Learning to design a minibinder for an actinomycete protein

The target is a pyridoxamine 5'-phosphate oxidase N-terminal domain-containing protein from Actinomycetes.

Target sequence: MATWQRFEDEAGGLATEVRRIFLASRGHVLATLRRDGSPRVSGVEVAFQGADLTFGSMLGARKAQDLARDGRFALHSTPAEGGDAKISGVAVELLAEGDSHLFRFDLAEVVHTALGEDGKHLLIRLWRPGLAVEEFRRY

Starting binder sequence: MKKYGMTKEEAIEEYESAYEYILSLAEKLGYSPNDPAVRLYLERQMAFLKAMIAMAKDDDEFFFY

Predicted starting complex, target first:
């Protein structure tokens, strides 16, 4: 698992693009696990706070209760110019100011999908902590 | 209702704006049987956004729970 800062340090331009995509919209999609292990899909706002990609919620939010019990998540950006990004990993609860939850997303995998340079194929970039960015093209 | 984050109406507006962007991109690029990966990707993004709009409309608590 890695912090957002490690992703920036290791992946450079990919991290810049993924950050821009998540900042282009306020709302994104989060998948979490219910108590019985079944999936939950919910909307989420994310933020960049220092070294971290974070999300906050009101007390009692079901996605926050899910993550407090089992931190495994998948996060899908709203599509934007430059494509979309998917992140998976483990969320870790942080101390929050006031009556709210705050989580840090620790990253296991980042996938960026965009149009290739000719607009006639896809460029897919994959990062995992400690590994070089991999590129795949789909026609 | 809203004590933290975006409202249902704000979320729907963002998803609709993203949908219109993807639709305009699809129209600009055209539809060609020789570009199946791009066509499928754009269709999937439009379907994804339609699903998100529907969920936001059907569930006032979508962004809070």

All structures and binding effects here are predicted by computation; none is measured.

The starting binder serves as the template, and the first design changes its asparagine 34 to alanine. Asn34 lies in a loop, without lasting contact with the target. Does this substitution improve binding, or is it a liability?

Prediction: Neither; it's neutral. Alanine makes no lasting contact either, so there is probably little to gain or lose. The template stays.

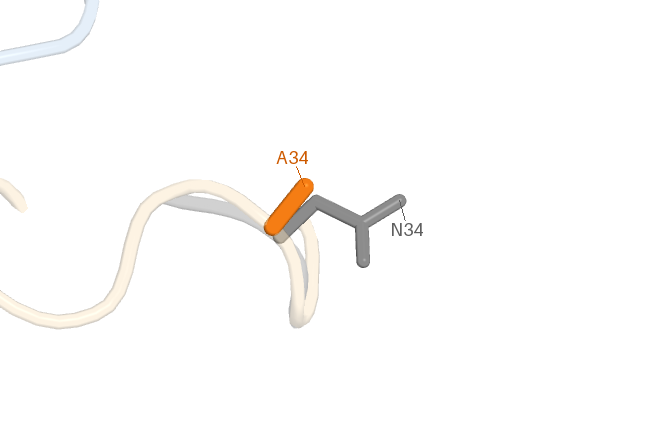
Asparagine 34 to alanine, with no target residue near enough to draw; close-ups show old side chains in gray, new ones in orange and target residues in blue. Dashes in these pictures mark polar contacts in a single prediction; only those that persist from model to model count as bonds in the text.

The next design changes glutamate 14 to arginine, tyrosine 15 to histidine, alanine 37 to proline and methionine 55 to isoleucine. In the first helix, Glu14 hydrogen-bonds to the backbone of target Arg26 and Gly27. In the second, Ala37 nestles against target Leu122, Arg138 and Tyr139. Tyr15 and Met55 only graze the target. True or false: these substitutions strengthen binding.

Prediction: False; binding gets much weaker. Arg14 bonds to the backbone of target Leu23 instead, His15 bonds to target Ser25, Pro37 loses target Arg138, and Ile55 has no stable contact. A positive charge near target Arg26 may be unwelcome, but no substitution can be singled out.

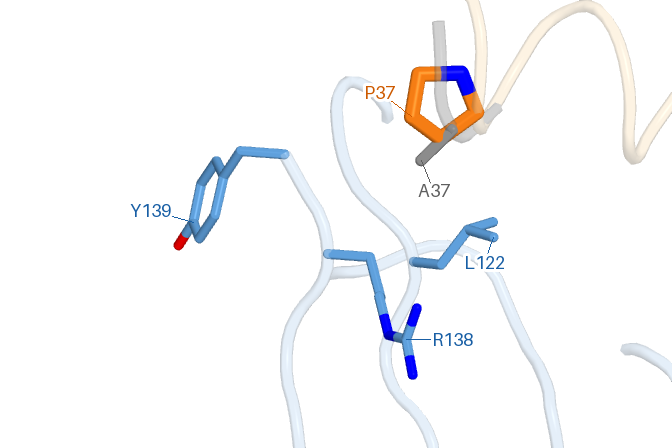
Alanine 37 to proline, with target Leu122, Arg138 and Tyr139.

Now take methionine 6 to leucine, tyrosine 15 to phenylalanine, proline 33 to asparagine and tyrosine 65 to asparagine. Met6, in the opening loop, touches target Arg26, Gly27 and Glu45. Tyr15 brushes the target and Pro33 has no steady partner, while the terminal Tyr65 pairs its backbone with target Arg62 and Lys63. With only these differences from the template, would binding remain the same?

Prediction: No, it would increase. Leu6 keeps target Arg26 and Glu45, while Phe15 and Asn33 add little contact. Asn65 hydrogen-bonds to target Lys63, as does the backbone of binder Phe64. The tail may sit better, though credit belongs to the group. All four substitutions enter the template.

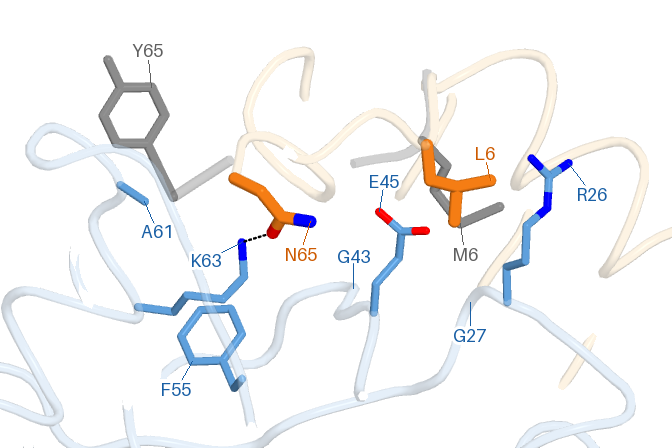
Tyrosine 65 to asparagine and methionine 6 to leucine, with the old binder overlaid on the new pose near target Arg26, Glu45 and Lys63.

Consider glycine 5 to arginine, glutamate 14 to phenylalanine, phenylalanine 15 to histidine and phenylalanine 48 to isoleucine. Gly5 and Phe15 skim the target, Glu14 has its backbone bonds and a salt bridge to target Arg26, and Phe48 reaches from the second helix to target Val29, His76 and Pro79. Would this be a gain or a loss for binding?

Prediction: A large loss. Phe14 leans on target Arg26 but cannot replace the polar bonds, Ile48 falls out of contact, and Arg5 and His15 make only glancing contacts. Lost hydrogen bonds and lost nonpolar packing may both contribute.

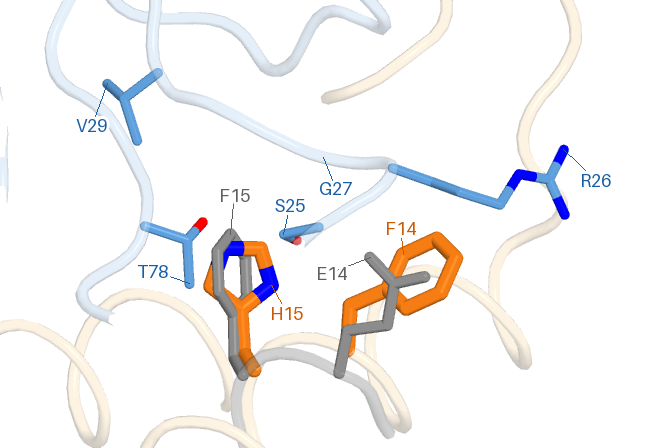
Glutamate 14 to phenylalanine and phenylalanine 15 to histidine, near target Arg26, Gly27 and Thr78.

Another design changes tyrosine 21 to lysine, glutamine 45 to isoleucine, glutamate 61 to aspartate and phenylalanine 62 to glutamine. Tyr21 covers target Ala80 and Glu81, and Gln45 meets target Pro79. In the tail, Glu61 forms a salt bridge with target Arg62, and Phe62 lies along target Val41, Ser42 and Gly43. Does this set improve binding, or is it a liability?

Prediction: It's a liability. Ile45 keeps target Pro79, but Lys21 and Gln62 hardly reach the target, and the shorter Asp61 loses the salt bridge. The cost may be spread across several sites.

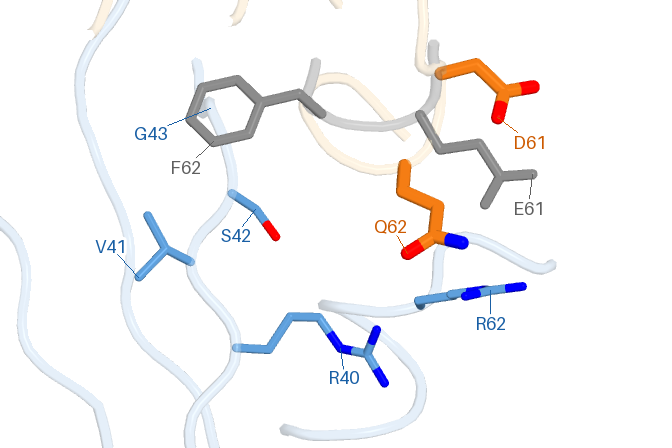
Phenylalanine 62 to glutamine and glutamate 61 to aspartate, near target Val41, Gly43 and Arg62.

Next comes glutamate 14 to asparagine alone. Glu14 holds target Arg26 by a salt bridge and bonds to the backbone of that residue and Gly27. True or false: this substitution strengthens binding.

Prediction: True, binding improves. Asn14 gives up the salt bridge, keeps the backbone bonds and adds a hydrogen bond to target Thr78, while binder Phe15 settles against target Val29. A short amide that both donates and accepts hydrogen bonds seems to fit better than a charge. Asn14 joins the template.

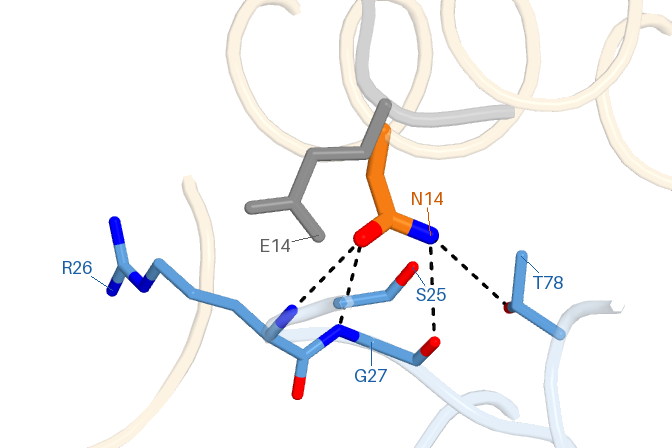
Glutamate 14 to asparagine, with target Ser25, Arg26, Gly27 and Thr78.

The following design combines glycine 5 to serine with three reversions: leucine 6 to methionine, asparagine 14 to glutamate and asparagine 65 to tyrosine. Gly5 bonds through its backbone to target Glu45, Leu6 touches target Arg26 and Glu45, Asn14 bridges target Arg26, Gly27 and Thr78, and Asn65 bonds to target Met58 and Lys63. If nothing else differed, would binding remain the same?

Prediction: No, it would decrease. Ser5 and Met6 pull away from target Glu45, Tyr65 merely rests on target Met58, and Glu14 regains its salt bridge but loses target Thr78. This fits the preference for Asn14, although the other substitutions may matter too.

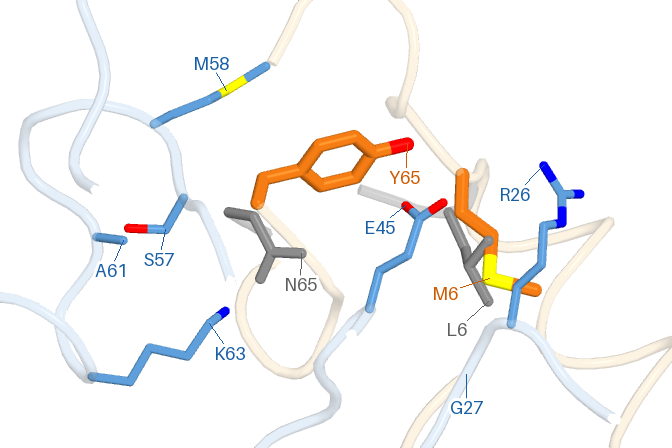
Asparagine 65 to tyrosine and leucine 6 to methionine, near target Arg26, Glu45, Met58 and Lys63.

Now try glycine 5 to threonine, leucine 6 to alanine, valine 38 to phenylalanine and phenylalanine 63 to asparagine. Gly5 and Leu6 both engage target Glu45. Val38, in the second helix, fits against target Leu115, Lys120 and His121, and the tail's Phe63 against target Gly27, Gly43 and Val44. Would binding gain or lose?

Prediction: It loses heavily. Thr5, Ala6 and Asn63 scarcely contact the target. Phe38 keeps only target Leu115, and binder Ala37 loses target Leu122 and Arg138. The bulky ring may dislodge this end of the helix, though it is not tested alone.

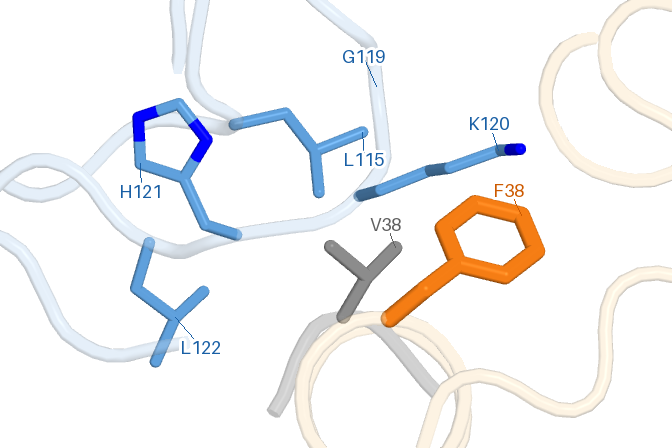
Valine 38 to phenylalanine, with target Leu115, Lys120, His121 and Leu122.

Suppose we change tyrosine 4 to threonine, alanine 18 to leucine, phenylalanine 64 to arginine and asparagine 65 to phenylalanine. Tyr4 lies on target Gly56 and Ser57, Ala18 sits lightly by target Thr78 and Pro79, and Phe64 and Asn65 both hydrogen-bond to target Lys63. Is this an improvement or a liability?

Prediction: It's a serious liability. Thr4 leaves its patch, Arg64 and Phe65 lose the bonds to target Lys63, and Leu18 gains no firm contact. Binder Asn14 also loses its bonds to the target backbone, perhaps because the larger Leu18, one turn away, crowds the interface.

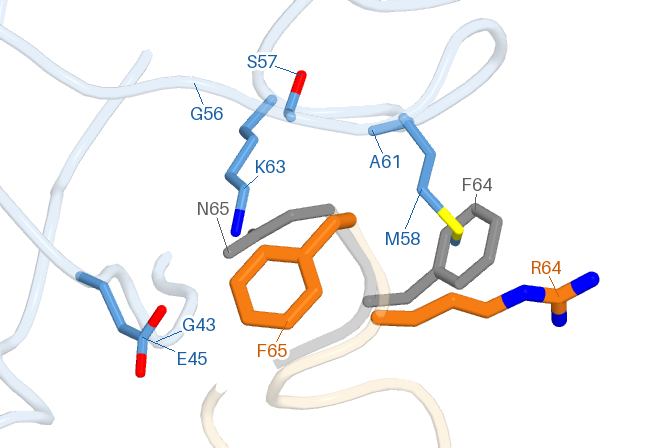
Asparagine 65 to phenylalanine and phenylalanine 64 to arginine, near target Met58, Ala61 and Lys63.

The next substitution is glutamate 10 to tryptophan. Glu10, in the first helix, forms a salt bridge with target Arg26. True or false: tryptophan strengthens binding.

Prediction: False; binding gets weaker. Trp10 lies against target Arg26, but binder Leu6 loses that residue and binder Phe63 loses target Gly27 and Val44. The large ring probably disturbs nearby packing.

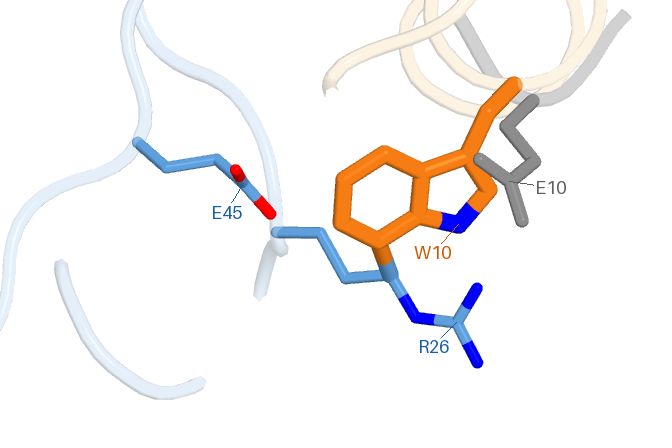
Glutamate 10 to tryptophan, with target Arg26 and Glu45.

Phenylalanine 62 to glutamine now returns by itself. Phe62 covers target Val41, Ser42 and Gly43, pairing backbones with Gly43. If this were the only difference from the template, would binding remain the same?

Prediction: Yes, about the same. Gln62 turns to target Arg62, while binder Phe63 moves over to take up the vacated contacts. A neighboring ring apparently compensates, so the earlier loss involving Gln62 probably depended on its companion substitutions. The template keeps Phe62.

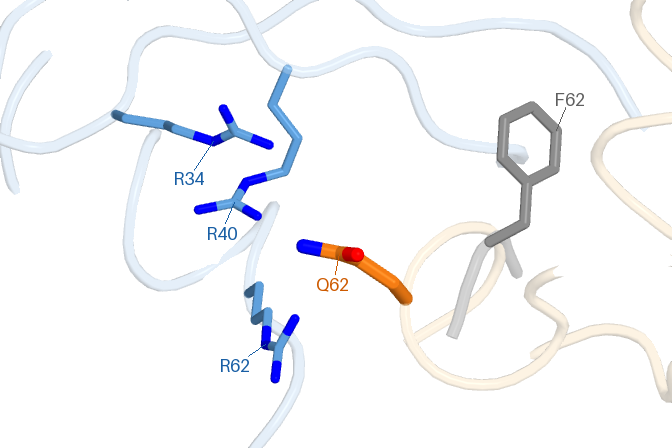
Phenylalanine 62 to glutamine, with the old binder overlaid on the new pose near target Arg34, Arg40 and Arg62.

Take glutamate 10 to glutamine, which removes the charge that pairs with target Arg26. Would this be a gain or a loss?

Prediction: Neither one. Gln10 only brushes target Arg26, so the salt bridge seems dispensable. This points to bulk as tryptophan's problem. Glu10 stays.

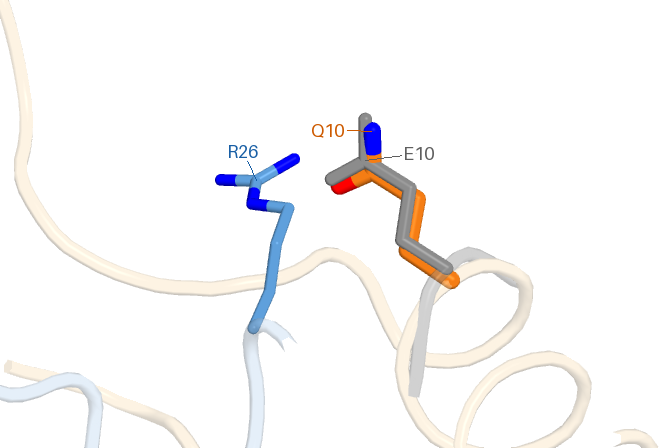
Glutamate 10 to glutamine, beside target Arg26.

In the loop between the helices, Asp35 touches target Lys120. Does aspartate 35 to glutamate improve binding, or is it a liability?

Prediction: Neither; it's neutral. Glu35 keeps the same charge and partner, and the loop presumably accommodates its extra length. Asp35 stays.

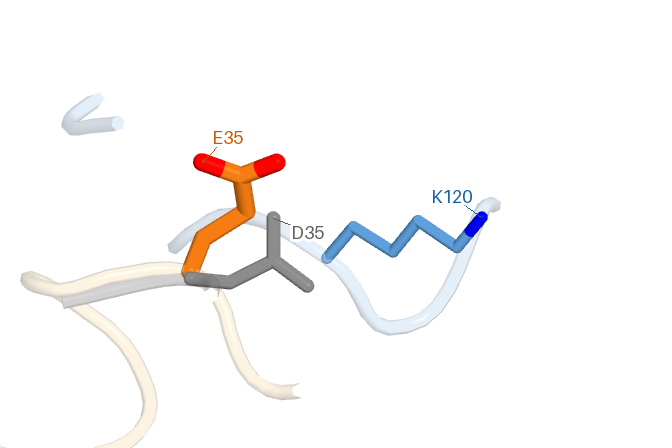
Aspartate 35 to glutamate, beside target Lys120.

Back in the opening loop, Tyr4 rests on target Gly56 and Ser57. True or false: tyrosine 4 to isoleucine strengthens binding.

Prediction: True, binding improves. Ile4 keeps those partners and adds target Met58, which binder Lys3 now reaches too. A branched, nonpolar side chain likely suits the methionine, outweighing lost tail contacts such as the salt bridge from binder Glu61. Ile4 enters the template.

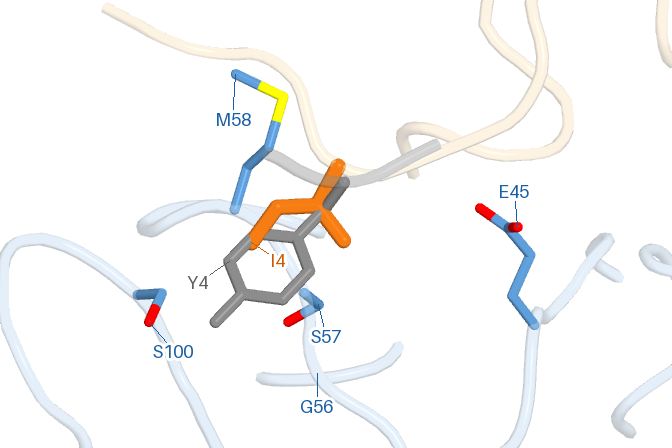
Tyrosine 4 to isoleucine, near target Gly56, Ser57 and Met58.

Consider lysine 3 to alanine, phenylalanine 15 to leucine, alanine 18 to leucine and asparagine 65 to aspartate. Lys3 touches target Met58, Phe15 meets target Val29, Ala18 skims target Thr78 and Pro79, and Asn65 pairs backbones with target Arg62 and Lys63. With these substitutions, would binding remain the same?

Prediction: No, it would fall sharply. The model cannot place this binder reliably, so contacts offer no explanation. Leu18 appears in another poor design, which is suggestive but inconclusive.

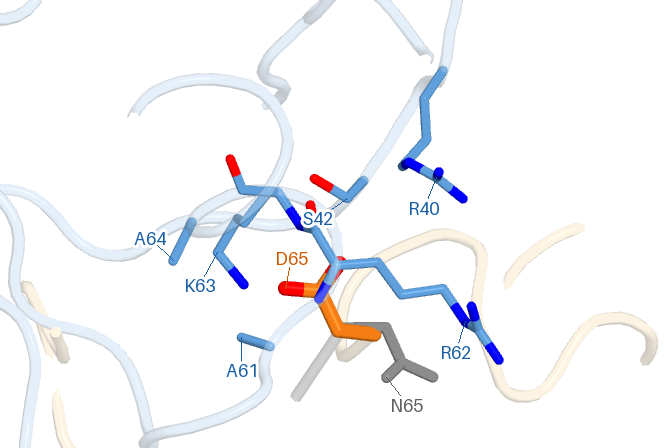
Asparagine 65 to aspartate, with the variant overlaid on the template's pose near target Arg62 and Lys63.

Phe63 fits against target Gly27, Gly43 and Val44, and its backbone bonds to target Lys63. Would phenylalanine 63 to tyrosine be a gain or a loss?

Prediction: A loss. Tyr63 holds no lasting contact with the target. The site probably lacks room or a bonding partner for the added hydroxyl.

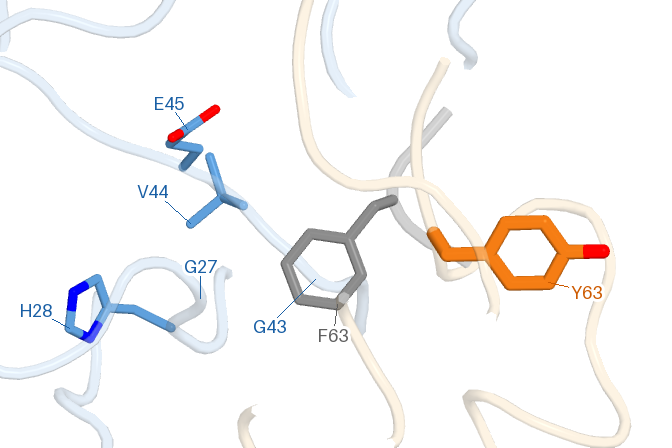
Phenylalanine 63 to tyrosine, near target Gly27, Gly43 and Val44.

The best design is the last template, carrying Ile4, Leu6, Asn14, Phe15, Asn33 and Asn65. It has a confidently modelled interface and is predicted to bind far better than the starting binder.

Final binder sequence: MKKIGLTKEEAIENFESAYEYILSLAEKLGYSNNDPAVRLYLERQMAFLKAMIAMAKDDDEFFFN

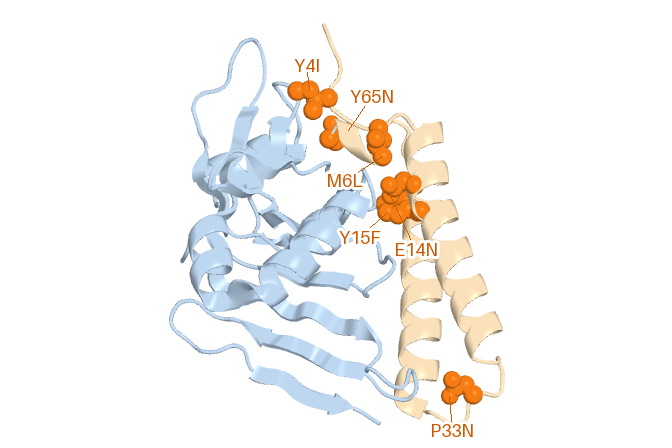
The final complex, with the target in pale blue, the binder in pale orange and side chains that differ from the start as orange spheres.

For this target, the predictions most clearly favor three binder residues: isoleucine at 4 beside target Met58, asparagine at 14 linking the target's Arg26 and Gly27 backbone to Thr78, and phenylalanine at 63 against target Gly27, Gly43 and Val44. With less direct support, they favor compact side chains at binder positions 18, 37 and 38, a ring at 48 over target Val29 and Pro79, and a tail ending in asparagine that hydrogen-bonds near target Lys63.

Binder positions 34, 35 and 62 tolerate the single substitutions tried, and position 10 needs no charge. The predictions argue against tryptophan at 10 and tyrosine at 63, and, more tentatively, against arginine or phenylalanine at 14 and leucine at 18. Overall, they favor close fit and well-placed hydrogen bonds over extra bulk or salt bridges.